# Fitting a helical minibinder to an acidic, aromatic surface

A surface that mixes carboxylates with aromatic rings poses two chemical problems at once: a binder must cover the rings while compensating any charges it shields from water. The target here, a MafI family immunity protein from Bacteroidota, presented such a site, largely on helices, to a 66-residue minibinder.

Target sequence: MNKLNDTLNRLIEISKVLGLNDIDLNSAREYVMHNEYGLSFDTLITQLYEYDIEINIEFYELLVQIGKVLNLDENSYSFMKELIRDGKTIPKTVKDELSIVITSLKK

Starting binder: MAEEKIEELRRLTEEKLAALRSGDPARVTELARQFWREYREAIVLWKKSGVSQDERRERFAPFRAA

This is the structural model for those sequences.
């Protein structure tokens, strides 16, 4: 399993815990299944923003890492910074998972 | 303009369906990426302009089946 496939699947599951609806989650999963990693990423960031799903700094860092792998200009996802709040409602399980995923991506 | 965004999304949807019928998967992927770019630009614009989520969902309703 390649790193991008695994990373996007993990981002999808984190997004589920943060509250993204199942229709959009399943759409993103379908894209990953067909190796459309860019479309999966587009689906997630667009719909998280549409529904005002709070994220934290670490989530945004993960977006930056994925965006770099996808060769996207930062302006393609920098609007997601608007979803960063104080992080008090972000579950510890999400924070722990983000730490693991980000560590696995850095070399 | 709201109307301009909806027309562009419609055009991209029609082109994507045509590419699907012709069996051109690379073009389908490219058109889908253009669609998502226009879609999120519309969301950003409309949220900043105070358009409610319910109204945004109604505006996007024709495209959710694609």
């Amino acid at each position: 399993m390649n790193k991008l496939n695994d990373t996007l699947n993990r981002l999808i599951e984190i997004s589920k815990v943060l509250g993204l609806n199942d229709i959009d989650l399943n759409s993103a999963r379908e894209y990953v299944m067909h190796n459309e990693y860019g479309l999966s990423f587009d689906t997630l960031i667009t719909q998280l923003y549409e529904y005002d799903i709070e994220i934290n700094i670490e989530f945004y860092e993960l977006l930056v890492q994925i965006g770099k792998v996808l060769n996207l200009d930062e302006n393609s996802y920098s609007f997601m910074k608007e979803l960063i709040r104080d992080g008090k409602t972000i579950p510890k399980t999400v924070k722990d998972e983000l730490s693991i995923v980000i560590t696995s991506l850095k070399k | 303009m709201a109307e301009e965004k909806i027309e562009e999304l419609r055009r991209l949807t029609e082109e994507k369906l045509a590419a699907l019928r012709s069996g051109d998967p690379a073009r389908v992927t490219e058109l889908a990426r253009q669609f998502w770019r226009e879609y999120r630009e519309a969301i950003v614009l409309w949220k900043k302009s105070g358009v409610s989520q319910d109204e945004r969902r109604e505006r996007f309703a024709p495209f959710r089946a694609a």

All structures and binding effects were computed with a model, and none was measured. Each design applied swaps to the incumbent, the best binder so far.

## V44→I and R57→E

In the starting binder, V44 on helix 2 rested against target Y49 and F79, while R57 on helix 3 grazed target E50 and Y51. With V44→I and R57→E, the binder was predicted to bind more tightly, and this design became the incumbent.

I44 kept both aromatic partners, and binder R33 gained a salt bridge to target D42, although two hydrogen bonds to the target backbone disappeared. Since E57 put a like charge near target E50, fuller packing by isoleucine seemed the likelier benefit, but the swaps were not separated.

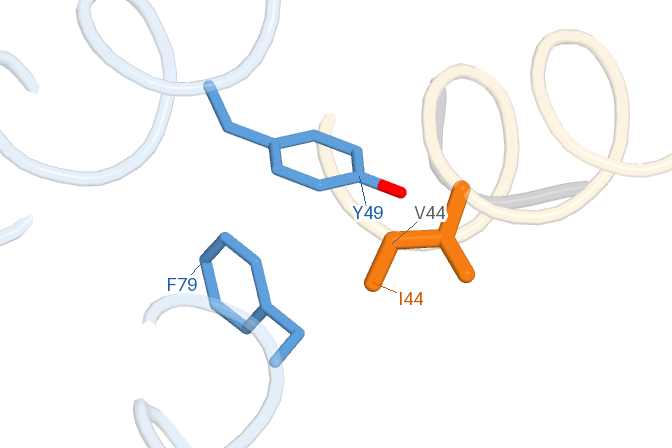
Binder V44→I, with the old side chain gray, the new one orange, and target Y49 and F79 blue. Here and below, any dashes link polar atoms that lie close in one sampled model; the text goes by what most predictions agree on, which may be fewer bonds.

## K47→A and K48→H

Binder K47 lay against target Y49, hydrogen-bonded to its backbone and paired with target D52; K48 paired with target E82. Per the model, binding after K47→A and K48→H fell far below the incumbent's.

The binder could not be placed reliably, so its new contacts were unknown. Removing two neighbouring positive charges plausibly cost both salt bridges.

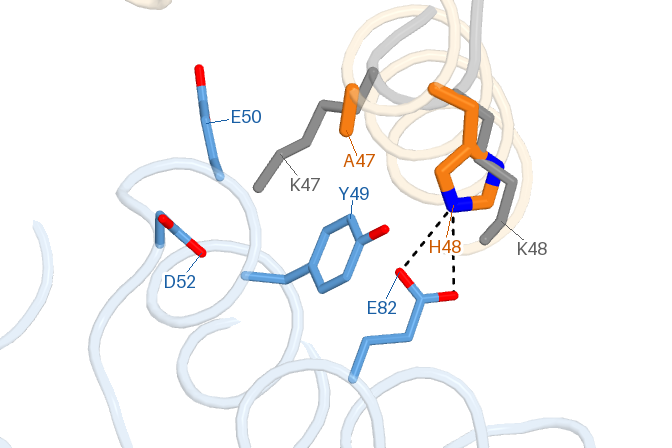
Binder K47→A and K48→H beside target Y49, D52 and E82.

## K47→H and R64→M

This design combined K47→H, at the lysine linking target Y49 and D52, with R64→M, at a helix 3 position then lacking a steady partner. The variant was predicted to be a much weaker binder than the incumbent.

H47 still touched target Y49 but made neither the hydrogen bond nor the salt bridge, and M64 found no partner. Histidine, shorter and mostly neutral, probably could not replace lysine's reach and charge.

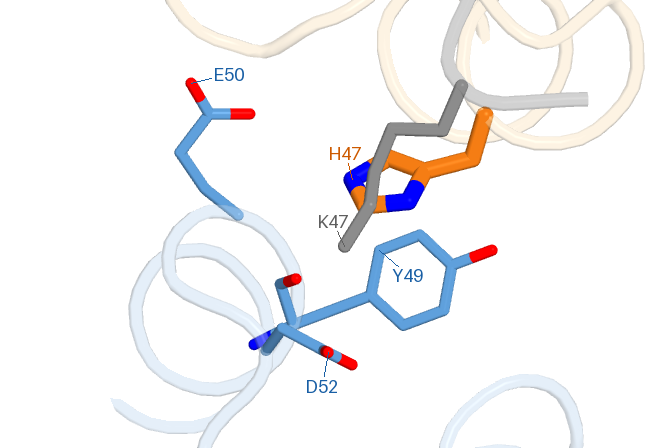
Binder K47→H near target Y49, E50 and D52.

## R56→V and E57→D

On helix 3, binder R56 held target E50 by a salt bridge and a backbone hydrogen bond, while E57 sat near the same carboxylate. Modelling suggested that, upon R56→V and E57→D, the binder lost much affinity.

V56 only brushed target E50, and D57 kept the like charge nearby. New hydrogen bonds to that glutamate from binder Y39 and Q53 apparently could not make up for its lost countercharge.

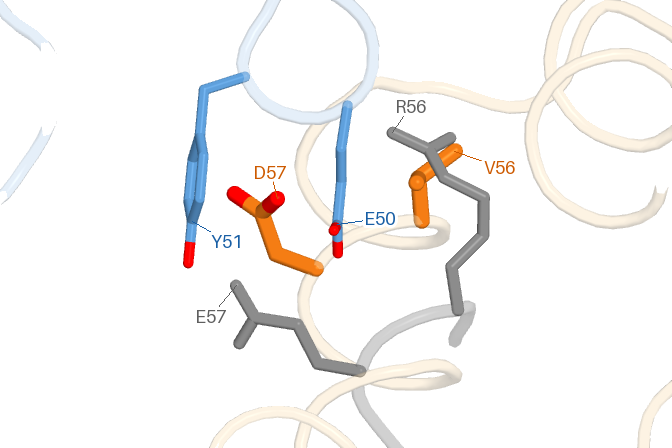
Binder R56→V and E57→D opposite target E50 and Y51.

## R33→N and R40→W

Two helix 2 arginines paired with target D42; R33 also touched target G38 and L39, and R40 touched target F79. After R33→N and R40→W, the complex was expected to form far less readily.

No dependable bound arrangement emerged. The aspartate's loss of both positive partners offered a possible explanation.

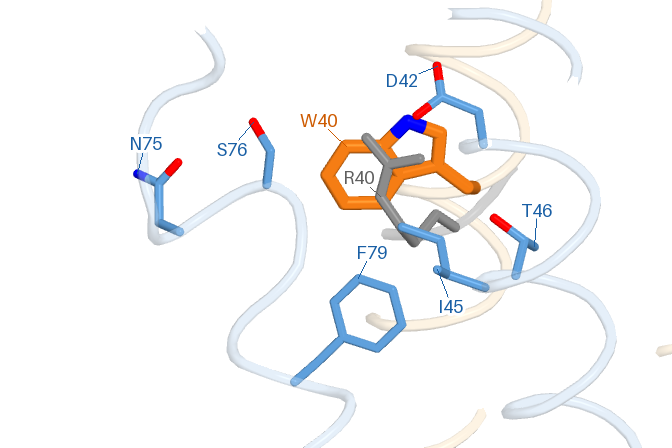
Binder R40→W among target D42, T46, S76 and F79.

## R40→W and I44→V

Here R40→W again replaced a partner of target D42 and F79, while I44→V shortened the side chain on target Y49 and F79. With these swaps, the modelled binder appeared to bind less tightly.

W40 lay against target T46 and F79 without a salt bridge, and V44 reached only target Y49. The decline was milder than in the previous design, perhaps because binder R33 still served the aspartate.

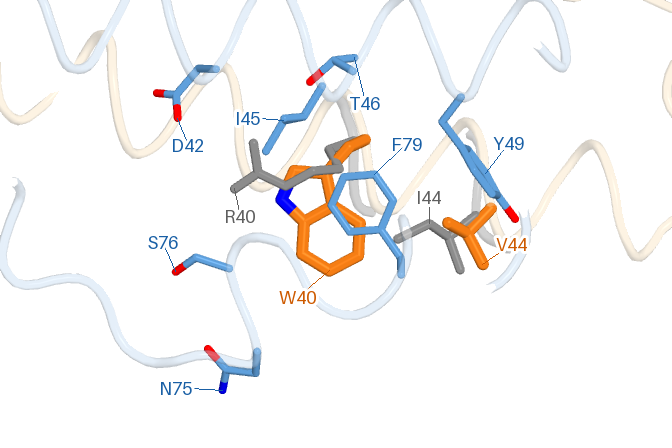
Binder R40→W and I44→V with target D42, T46, Y49 and F79.

## R40→K and K48→N

Binder R40 and K48 formed salt bridges with target D42 and E82, respectively. Computed binding after R40→K and K48→N moved downward relative to the incumbent.

K40 touched target F79 and hydrogen-bonded to the backbone of target S76, while N48 merely skimmed target Y49. Both salt bridges vanished, as did that of binder R33, suggesting that keeping a positive charge at position 40 did not guarantee its pairing.

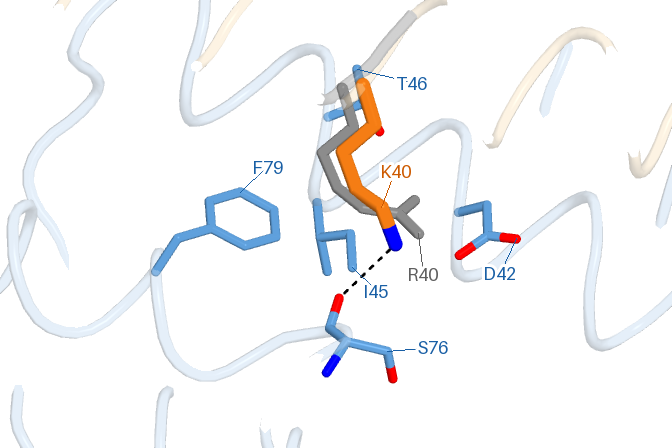
Binder R40→K near target D42, S76 and F79.

## I43→V and Q53→L

Binder I43 on helix 2 contacted target Y49 and E50, and Q53 on helix 3 leaned on target Y51. The I43→V, Q53→L variant was predicted to be a much stronger binder and became the incumbent, retaining I44 and E57.

Both new side chains kept the same partners. Elsewhere, binder W36 gained a hydrogen bond to target Y31, R56 settled against target E50, and R64 paired with target D24, while R33 left target G38 and D42. Leucine may have suited the tyrosine ring better, and the smaller valine may have let the helices seat differently, but neither could be credited alone.

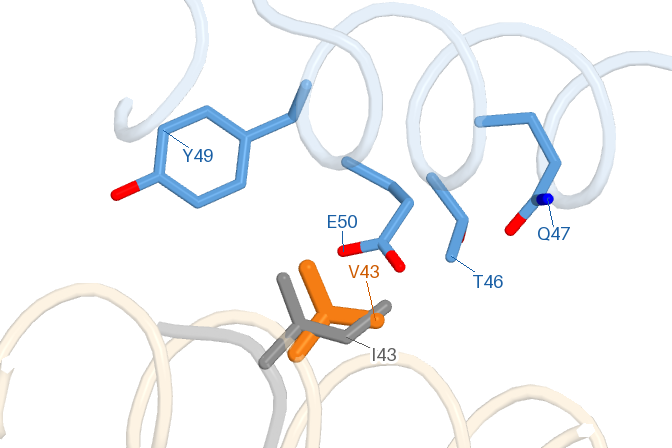
Binder I43→V beside target T46, Y49 and E50.

## R64→H and A66→V

Binder R64 now paired with target D24, whereas the terminal A66 had no lasting contact. With R64→H and A66→V, the binder was predicted to bind far less tightly.

Neither new residue engaged the target steadily. The lost salt bridge was the most visible candidate for the decline, though not an isolated cause.

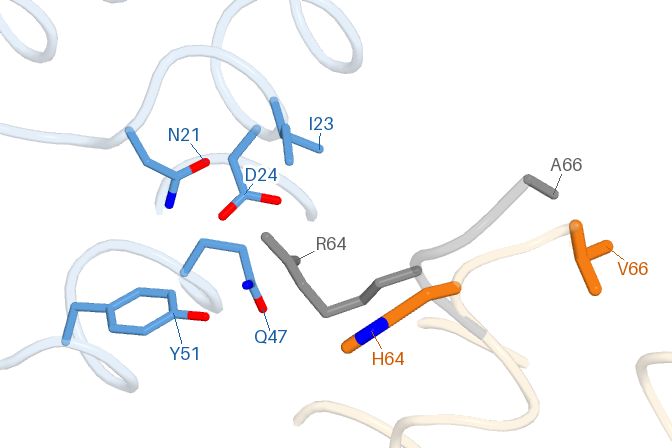
Binder R64→H and A66→V with target N21, I23 and D24.

## V43→I and I44→A

Binder V43 touched target Y49 and E50, and I44 spanned target Y49 and F79. Per the model, binding dropped steeply after V43→I and I44→A.

I43 kept its partners, but A44 no longer reached target F79. The links from binder W36 to target Y31 and from K48 to target E82 also broke. Moving bulk from position 44 to 43 probably unsettled the helix.

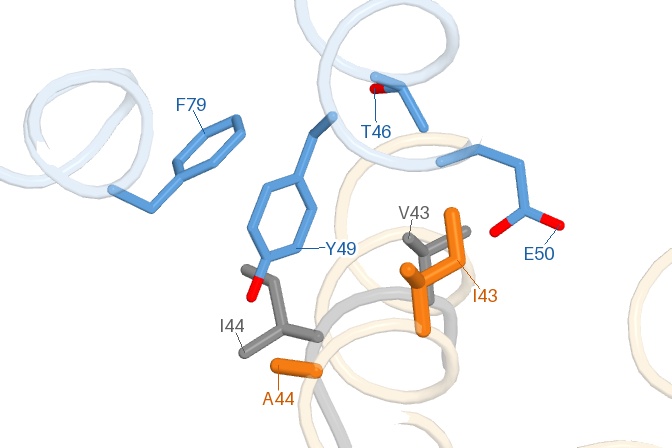
Binder V43→I and I44→A facing target Y49, E50 and F79.

## R33→M and Y39→T

Along helix 2, binder R33 rested on target L39 and Y39 on target T46. The R33→M, Y39→T variant was computed to be a much weaker binder than the incumbent.

M33 preserved the leucine contact, but T39 scarcely reached target T46, and binder R64 lost target D24. Thinner packing and less positive charge near an acidic surface could both have contributed.

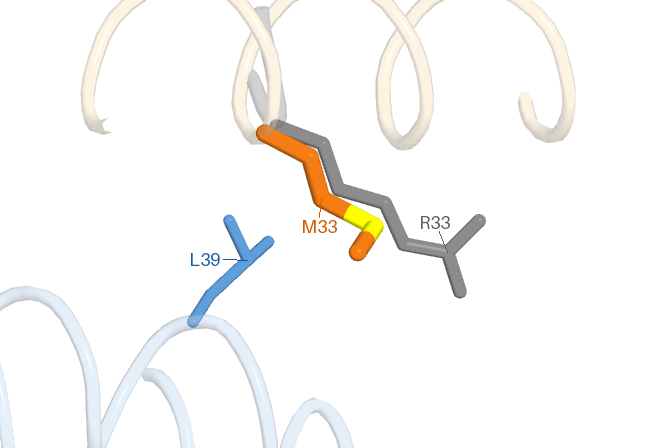
Binder R33→M next to target L39.

## M1→S and Y39→K

Binder M1, at the chain's start, had no steady partner, while Y39 lay on target T46. Modelling suggested that, upon M1→S and Y39→K, the binder roughly retained its affinity; the incumbent stayed.

K39 hydrogen-bonded to target Q47, and binder L53 added contact with target E50. These gains may have offset the loss of the ring and of binder R64's salt bridge.

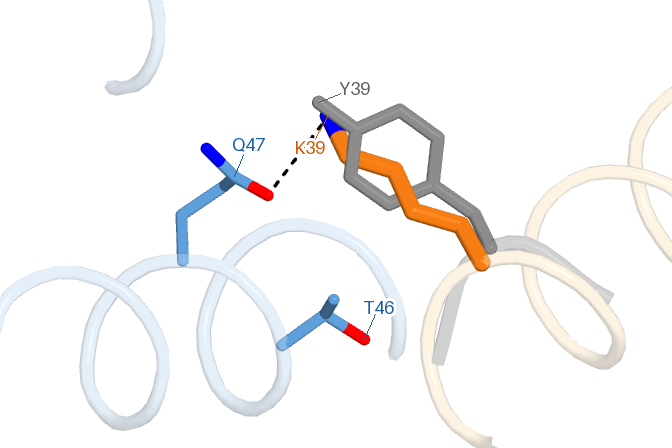
Binder Y39→K beside target T46 and Q47.

## K48→R and E57→Y

Binder K48 paired with target E82, and in this incumbent E57 lay against target Y51 and hydrogen-bonded to it. After K48→R and E57→Y, the complex was expected to form much less readily.

R48 kept the salt bridge, whereas Y57 made no stable contact and binder R56 packed less against target E50. This pointed toward disruption along helix 3, without excluding a cost from arginine.

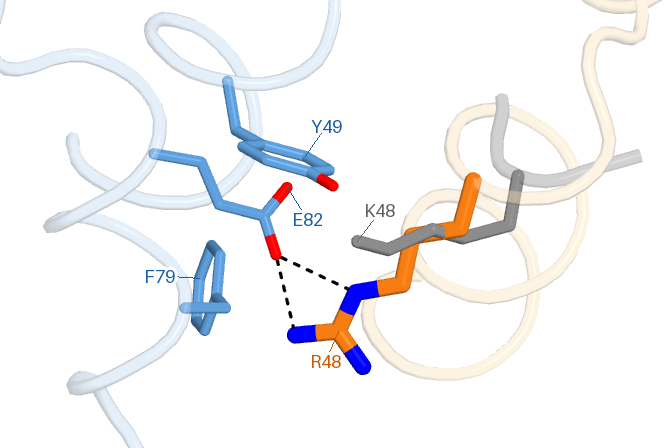
Binder K48→R near target Y49, F79 and E82.

## Y39→Q and F60→Y

Binder Y39 contacted target T46, and F60 on helix 3 just reached target E50. With Y39→Q and F60→Y, the binder appeared in the model to bind less tightly.

Y60 gained packing and a hydrogen bond with target E50, but Q39 only grazed target T46 and Q47. Lost links to target Y31 and D24, and binder E57's renewed proximity to target E50, may have outweighed the new bond.

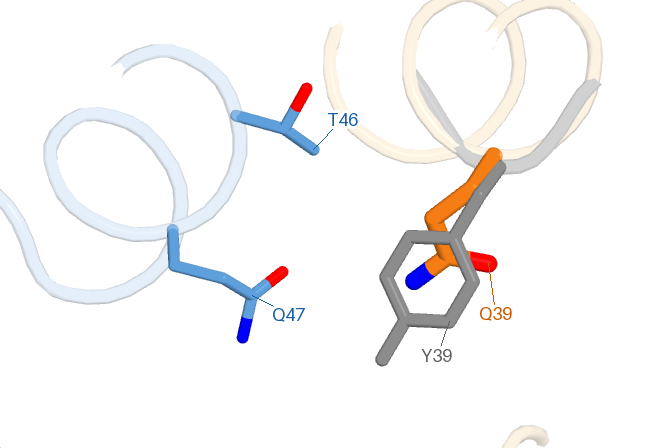
Binder Y39→Q with target T46 and Q47.

## Y39→F and I44→V

Y39→F removed a hydroxyl from the binder ring on target T46, and I44→V trimmed a carbon from the side chain on target Y49 and F79. Predicted binding moved sharply downward from the incumbent's.

Both residues kept their partners, so the contacts did not explain the decline.

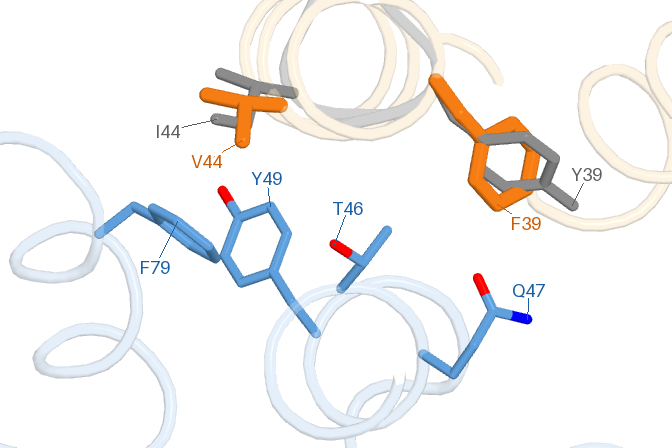
Binder Y39→F and I44→V opposite target T46, Y49 and F79.

## A32→L and L53→Y

Binder A32 on helix 2 sat against target L39, and L53 against target Y51. The A32→L, L53→Y variant was predicted to be a far weaker binder.

L32 retained its partner, but Y53 lost steady contact, and polar links to target Y31, Y51 and D24 disappeared. One or both larger side chains probably disturbed the fit.

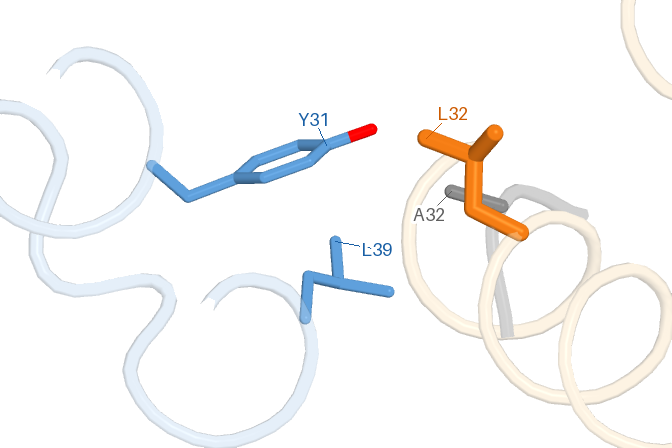
Binder A32→L near target Y31 and L39.

## W36→K and R56→N

Binder W36 on helix 2 covered target D42, T43 and T46 and hydrogen-bonded to target Y31, while R56 gripped target E50. Modelling suggested that, upon W36→K and R56→N, the binder lost a great deal of affinity.

The bound geometry was too uncertain to interpret. Losing a well-connected residue from each contacting helix was a plausible cause.

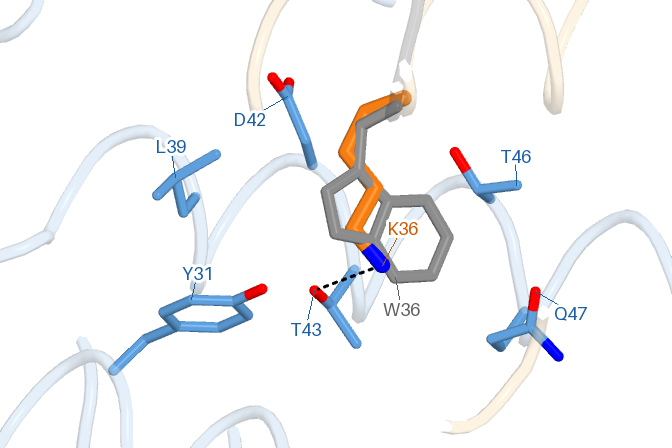
Binder W36→K among target Y31, D42, T43 and T46.

## The design with I43→V, V44→I, Q53→L and R57→E

The best design overall carried these four swaps. Its interface was modelled with confidence, and its predicted binding was far better than that of the starting binder.

Final binder: MAEEKIEELRRLTEEKLAALRSGDPARVTELARQFWREYREAVILWKKSGVSLDEREERFAPFRAA

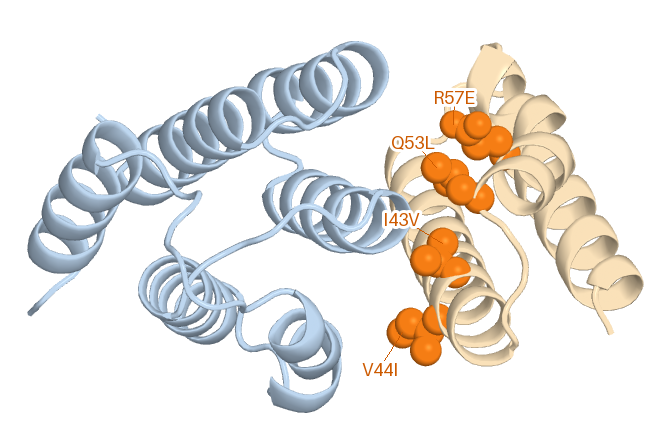
The final complex, with the target pale blue, the binder pale orange and the side chains changed from the start as orange spheres.

## What the target asked of a binder

The predictions favoured long, positive side chains opposite the target's acids: binder R40, K47, K48, R56 and R64 met target D42, D52, E82, E50 and D24, respectively. The last pairing appeared negotiable, since one design lost it without a net penalty.

Between these charges, they favoured closely sized packing. Binder W36 provided a broad ring and a hydrogen bond to target Y31, while small A32 sat on target L39. Binder V43 and I44 shared target Y49, with I44 extending to target F79, and binder L53 and E57 met target Y51 with an aliphatic surface and a hydrogen bond. Position 39 accommodated tyrosine or lysine. Binder T29 hydrogen-bonded to target E36 but was never varied.

The predictions argued against stripping the positive charges, replacing W36 with lysine, shrinking I44, or placing tyrosine at binder position 53 or 57. Because every design changed two residues, these preferences applied most securely to the combinations tested.